How does a protein grip a surface made largely of loops, where nonpolar side chains lie among acidic groups and exposed backbone? It has to cover the greasy parts while giving partners to the polar groups it takes out of water. That is the problem a bacterial thioredoxin poses to the nanobody studied here.

Target sequence: MSNAIKVTKSTFENEVLTQAQLTIVKFGAEWCGPCKKLDPIIDEIVKDNGDVKVCYVDIDHDGELAAEYGILSVPSTLFFKQGKVMSSIIGLVPKAKLQTAIDQYK

Starting nanobody: QVQLVESGGGLVQAGGSLRLSCAASGSTSSIYAMGWYRQAPGKQRDFLAVITRDGSTNYADSVKGRFTISRDNAKNTAYLQMNSLKVEDTAVYYCAAYVGEDYYEAYWGQGTQVTVSS

Backbone model:
Amino acid sequence: MSNAIKVTKSTFENEVLTQAQLTIVKFGAEWCGPCKKLDPIIDEIVKDNGDVKVCYVDIDHDGELAAEYGILSVPSTLFFKQGKVMSSIIGLVPKAKLQTAIDQYK
Amino acid sequence: QVQLVESGGGLVQAGGSLRLSCAASGSTSSIYAMGWYRQAPGKQRDFLAVITRDGSTNYADSVKGRFTISRDNAKNTAYLQMNSLKVEDTAVYYCAAYVGEDYYEAYWGQGTQVTVSS
């Protein structure tokens, strides 16, 4: 969250959908403990993968956006490429699982 | 699985108060947080308040000071005390329960109508 770009419904197209590069979008909430534990892992991903964009959506303030992408759980991490969802990961996961998905879709 | 039933909605005059209840049933021991949201016609669903199992709360700025969330863990029920109601508080009010450990799944109630008249 601290190094991820916070996006809203109004900025989502520009920050995510128009991006050609692999863009990771984490859906979470301020009260969500596992979401907070995922933040330092995402920070390492950003540091280690300079060619990957990372964004964050707050499901409490952008519930319509979460519904559009079928987000039923938090945290949920969606992998976008060229405006399309390539895959998703539910929950708190180790860095290696995120890195494997990055390597597959980079 | 968790089922949620909201109650306590209705018609109220501006400046008045209402107390909403959300009774949870099913696998309730896994509920980590309960929250209240609202949706006016043609608008997206707005966050209002959330309370965690340990009693920590968070509120949207628009209702802070007027609305209070609480929960009774023995009854698996969350409450929203709404004071100083305004016409713009008119909406369908939804309860949510967040269930899990390493991630949370959201379960939603059917909603209860609150109408505030001038």

All structures and binding outcomes here come from a model, and none has been measured. Numbering is sequential along each chain, with no antibody scheme, and residues belong to the nanobody unless marked as the target's.

At the start, Y32, A33, V50, Y98 and Y104 surround target W31, while CDR3 makes backbone hydrogen bonds to target L72, V74 and L92. Each variant is built on, and compared with, the best design so far, called the reference.

## Positions 58 and 102

What does N58->Y/D102->N do to the starting design?

Prediction: The pair is computed to be favorable and becomes the reference. In CDR2, N58 hydrogen-bonds to target E30, whereas Y58 lies against target E30 and W31. In CDR3, N102 sheds a charge and keeps the backbone bond to target L92. Added aromatic packing may explain the gain, though neither swap is isolated here.

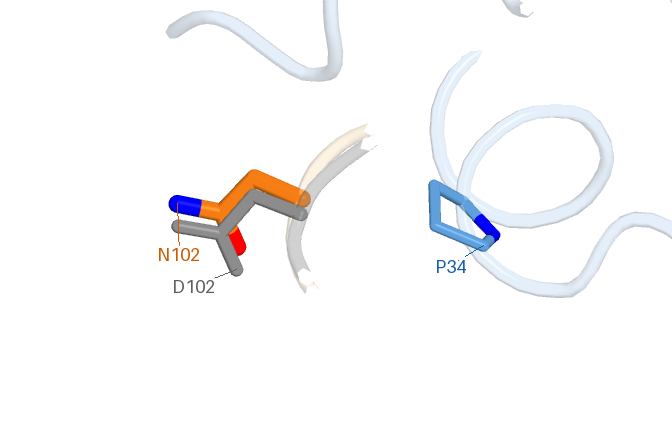
D102->N near target P34, with the old side chain gray, the new one orange and the target blue. Each close-up shows one of several predicted models, with close polar atoms joined by dashes; the text follows the consensus of the predictions, so the two can differ.

## Positions 103 to 105

How does CDR3 take Y103->V/Y104->I/E105->R?

Prediction: Affinity is expected to be greatly enhanced, and all three swaps carry forward. V103 gives up target S73 but retains target I90 and G91. I104 leaves target C32 but holds target W31, P34 and V74. R105, like the glutamate before it, only grazes the target.

Elsewhere, Y32 gains packing against target P34 and a hydrogen bond to the backbone of target G33, and N102 settles against target L92. Smaller, branched side chains may let neighboring residues seat more closely.

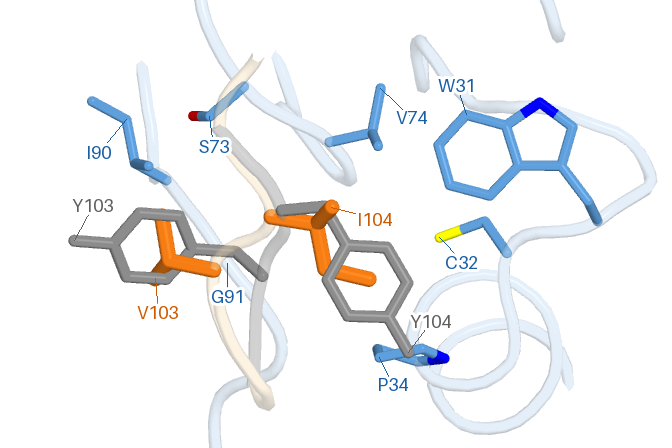
Y103->V/Y104->I with target W31, P34, V74, I90 and G91.

## Positions 33 and 52

What follows from A33->M/T52->W, in CDR1 and CDR2?

Prediction: This variant is computed to be strongly unfavorable. Both original residues just brush target W31. With the larger replacements, the model cannot place the nanobody reliably, so crowding is plausible but there are no new contacts to interpret.

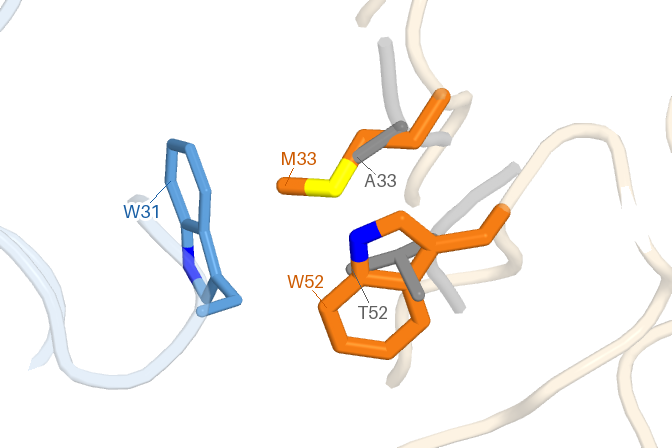
A33->M/T52->W beside target W31.

## Positions 58 and 103

What if Y58->N/V103->Y restores two starting residues?

Prediction: The swaps are expected to reduce affinity sharply. N58 hardly reaches target E30 and W31, where the tyrosine packs. Y103 regains target S73, but Y32, N102 and I104 lose their packing against target P34, L92 and V74, respectively. A bulky residue at 103 may hold its neighbors away, although either swap could contribute.

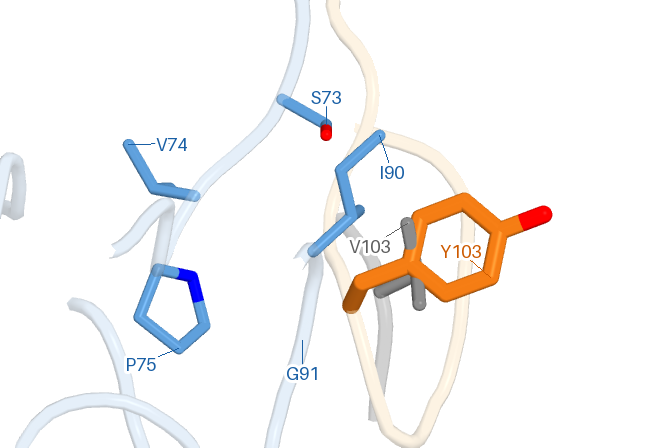
V103->Y with target S73, I90 and G91.

## Position 106

How does A106->I fare in CDR3?

Prediction: It is computed to be about neutral, so A106 stays. Alanine only skims target L72, while isoleucine packs against target L72 and S73 and makes a backbone bond to the former. The extra contact brings no evident benefit.

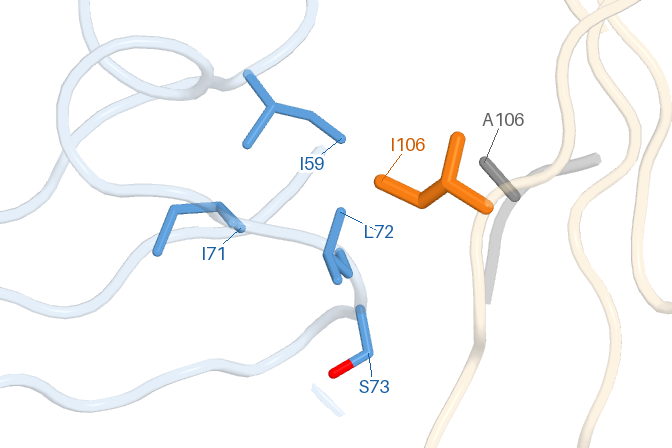
A106->I near target L72 and S73.

## Positions 58, 102 and 104

What should we expect of Y58->N/N102->G/I104->Y?

Prediction: The combination is computed to be highly unfavorable. N58 trades ring packing for a hydrogen bond to target E30. G102 keeps its backbone bond to target L92 but has no side chain to pack there. Y104 adds target C32, and A106 bonds to target L72, yet Y32 loses target G33 and P34, and V103 loses target I90. The large ring at 104 may again be displacing its neighbors.

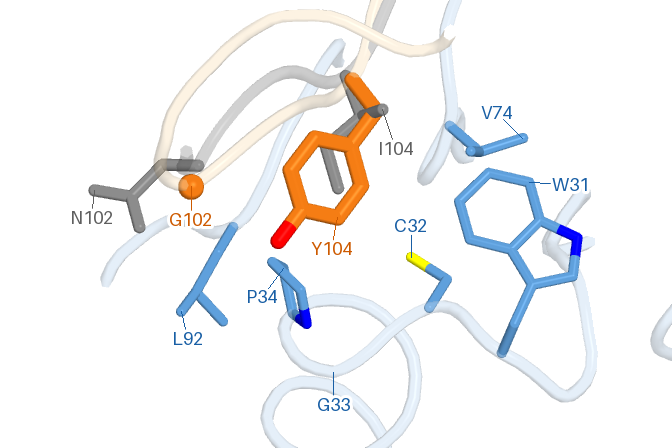
N102->G/I104->Y with target W31, P34, V74 and L92.

## Position 32

What happens when Y32->F removes a hydroxyl from CDR1?

Prediction: A large reduction in affinity is expected. F32 still meets target W31, but both the hydrogen bond to the backbone of target G33 and the packing against target P34 disappear. Since this swap comes alone, it suggests that the hydroxyl anchors the ring in a useful position.

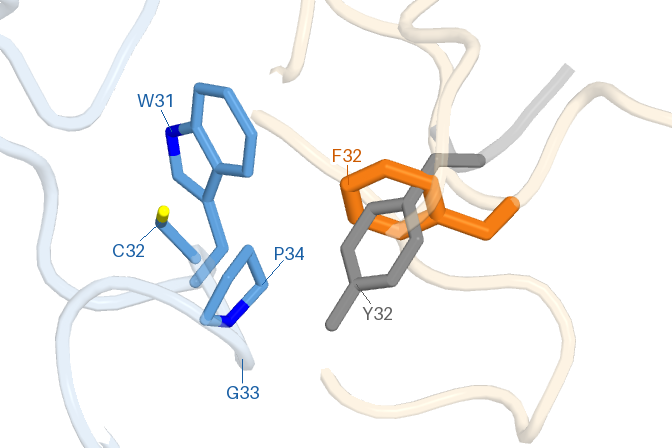
Y32->F beside target W31, G33 and P34.

## Position 103

Does the extra carbon of V103->I matter?

Prediction: Expected affinity is essentially unchanged, and valine remains. Both side chains branch near the backbone and rest on target I90 and G91, apparently doing the same job.

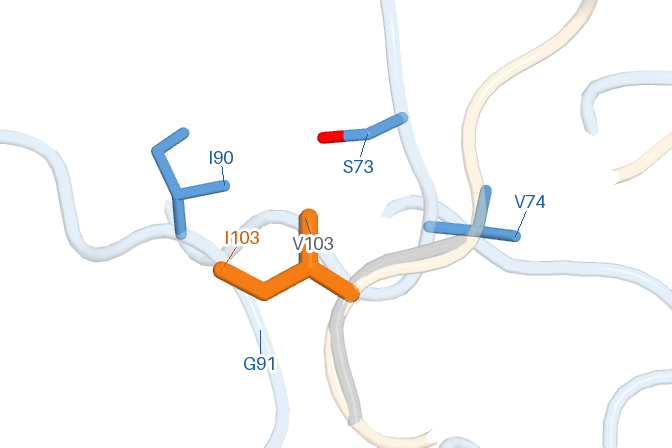
V103->I near target I90 and G91.

## Positions 32 and 103

How are the charges of Y32->R/V103->D received?

Prediction: They are computed to be very unfavorable. R32 keeps none of the tyrosine's contacts and finds no stable substitute. D103 touches target I90 but loses target G91, and I104 stops packing against target V74. Losing Y32 could suffice, and drawing a carboxylate out of water onto a nonpolar patch probably adds a cost.

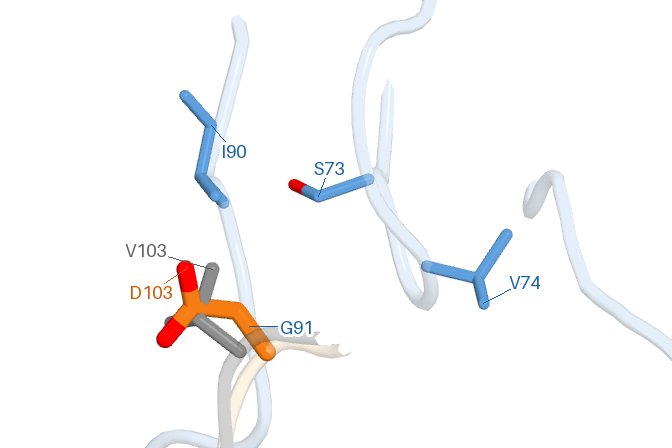
V103->D with target V74, I90 and G91.

## Positions 98, 103 and 105

What comes of Y98->I/V103->I/R105->T, all in CDR3?

Prediction: Together they are expected to reduce affinity greatly. I98 still contacts target W31, and T105 gains a hydrogen bond to the backbone of target L72. However, I103 misses target G91, and Y32 leaves target P34 while bonding to the backbone of target W31. Since V103->I alone is neutral, suspicion falls on the other swaps or on the combination.

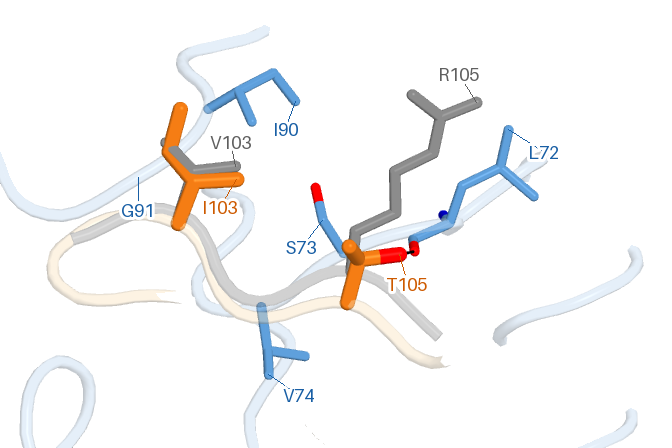
V103->I/R105->T near target L72, I90 and G91.

## Positions 32, 102 and 104

Where does Y32->E/N102->Y/I104->F lead?

Prediction: The computed effect is strongly unfavorable. E32 has no lasting hold on the target, whereas Y102 preserves the contacts with target L92. F104 keeps its backbone bond but exchanges packing on target V74 for target C32. The loss of Y32 is a likely cause, which makes the two new rings hard to judge.

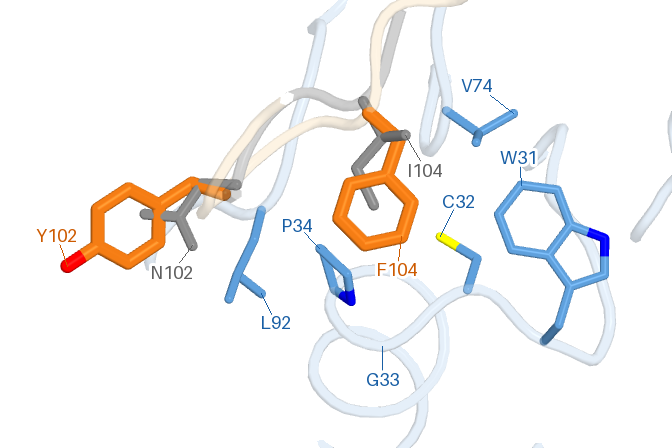
N102->Y/I104->F with target C32, P34, V74 and L92.

## Position 31

What does I31->L, an exchange of isomers in CDR1, do?

Prediction: It is expected to enhance affinity, and L31 joins the reference. Neither residue touches the target consistently. A106 gains a backbone bond to target L72, so the effect may be indirect, but the contacts do not show how it arises.

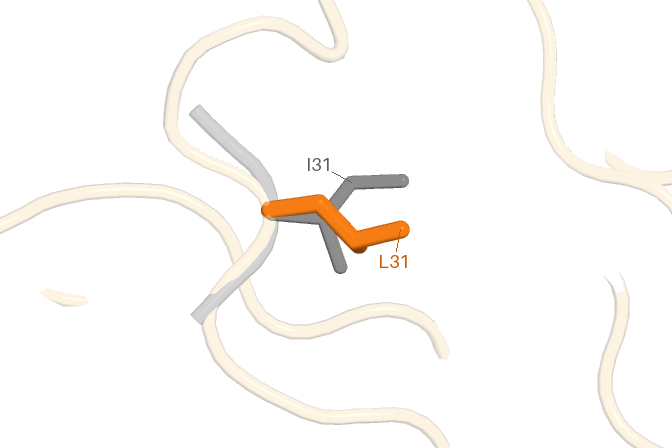
I31->L, with no target residue near enough to draw.

## Position 98

How does the larger ring of Y98->W perform?

Prediction: The swap is computed to be roughly neutral, leaving Y98 in place. Tryptophan keeps the contact with target W31 and extends to target I59 and V74. There seems to be room for it, but no reward for filling that room.

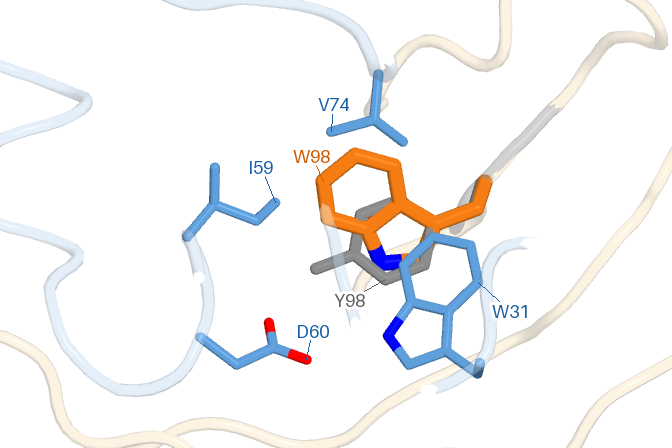
Y98->W among target W31, I59, D60 and V74.

## Positions 33 and 103

What is the effect of A33->S/V103->L?

Prediction: This pair is computed to be unfavorable. S33 contacts target W31 as alanine does, though it is more polar. L103 adds target S73 to the valine's contacts, while I104 loses packing against target V74. The same trade appears with Y103, hinting that shape at 103 matters, but serine may share the blame.

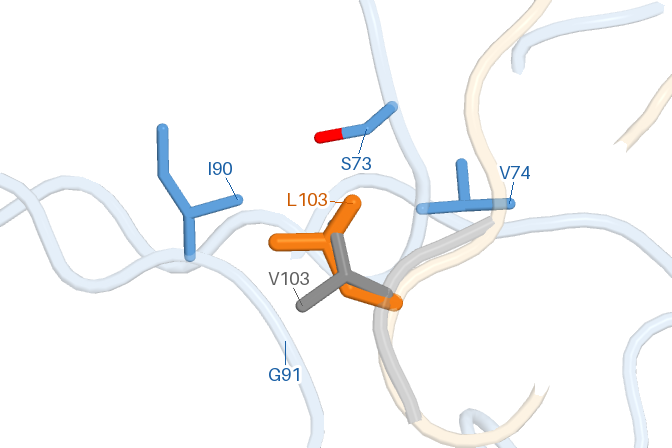
V103->L with target S73, V74, I90 and G91.

## Positions 50 and 58

How does CDR2 respond to V50->Q/Y58->F?

Prediction: Affinity is expected to be much reduced. Both positions still meet target W31, and F58 retains target E30, while framework F47 loses target H61. These contacts explain little. A polar amide against tryptophan or the missing hydroxyl could be responsible.

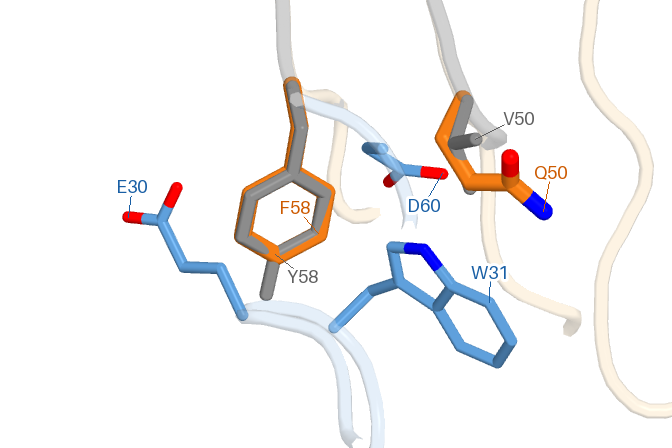
V50->Q/Y58->F beside target E30, W31 and D60.

## Position 104

What if I104->V trims away one carbon?

Prediction: The swap is computed to be highly unfavorable. Valine keeps target W31 and V74, including the backbone bond, but no longer reaches target P34. F47 also loses target H61. Isoleucine's extra length appears necessary to span this nonpolar patch.

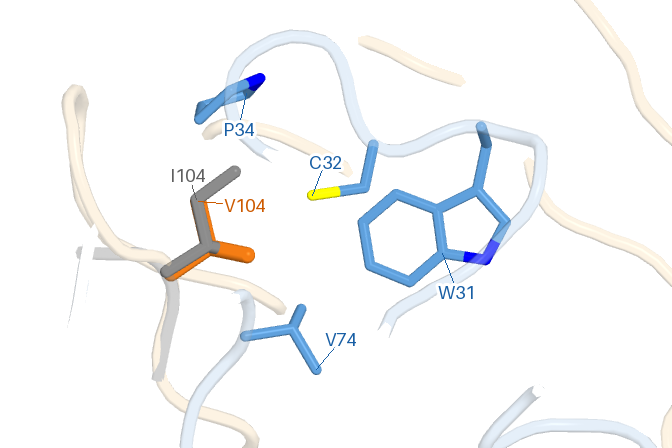
I104->V among target W31, C32, P34 and V74.

## Position 102

What happens when N102->D brings back the starting charge?

Prediction: Little change in affinity is expected, and N102 is kept. Either residue packs against target L92 and bonds to its backbone. This indifference suggests that Y58 supplies the gain in the first variant.

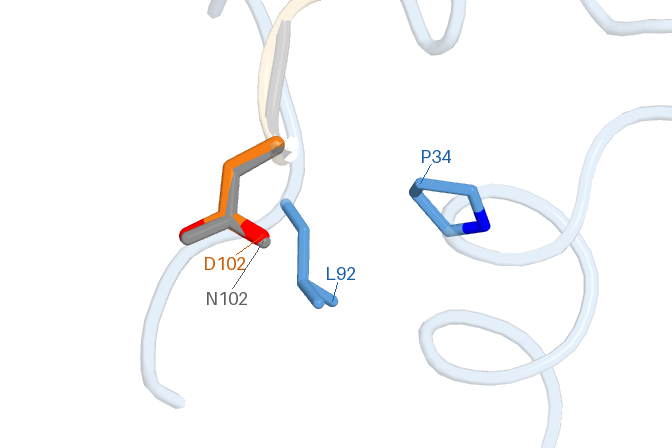
N102->D near target P34 and L92.

## Position 98 again

What does removing a hydroxyl with Y98->F do?

Prediction: The computed outcome is about even, so the reference stands. F98 lies against target W31 just as tyrosine does. Y32 gains a bond to that residue's backbone, while F47 loses target H61 and A106 loses its bond to target L72. Unlike the hydroxyl at 32, this one appears dispensable.

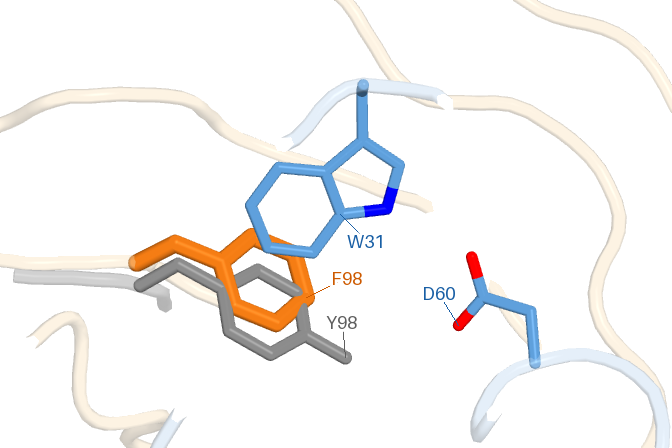
Y98->F beside target W31 and D60.

## What this target wants

The best design carries I31->L/N58->Y/D102->N/Y103->V/Y104->I/E105->R. It is computed to be far more favorable than the start, and its interface is modelled with confidence.

Final nanobody: QVQLVESGGGLVQAGGSLRLSCAASGSTSSLYAMGWYRQAPGKQRDFLAVITRDGSTYYADSVKGRFTISRDNAKNTAYLQMNSLKVEDTAVYYCAAYVGENVIRAYWGQGTQVTVSS

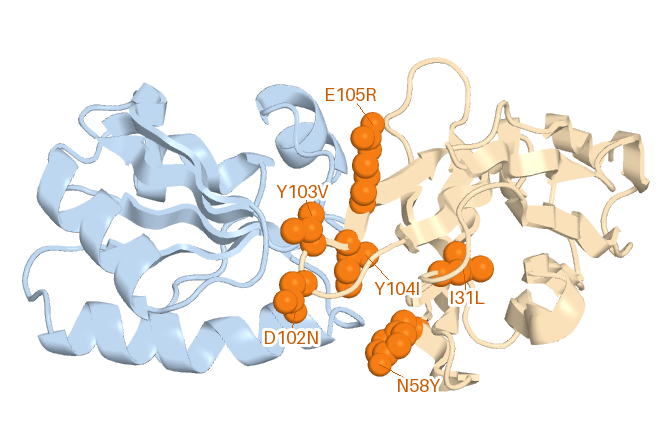
The final complex, with the target pale blue, the nanobody pale orange and the changed side chains as orange spheres.

The predictions favor a largely nonpolar enclosure for target W31, formed by small A33 and V50, tyrosine at 58 and an aromatic ring at 98. Single swaps give the clearest support to tyrosine at 32, whose hydroxyl reaches the backbone of target G33, and isoleucine at 104, which spans target W31, P34 and V74. Leucine is preferred at 31, for reasons that remain unclear.

Along CDR3, they favor backbone pairing with target L72, V74 and L92, valine or isoleucine at 103, and asparagine or aspartate at 102. Framework Y37, F47 and Q44 cover target D60, H61 and E64, though no variant tests them.

They argue against replacing Y32 or shortening I104. Less certainly, because the swaps come in groups, they disfavor rings at 103 and 104, charge at 103, bulk at 33 and 52, and polar side chains at 33 and 50. Extra contact alone does not raise predicted affinity, so judge each side chain also by what it lets its neighbors keep.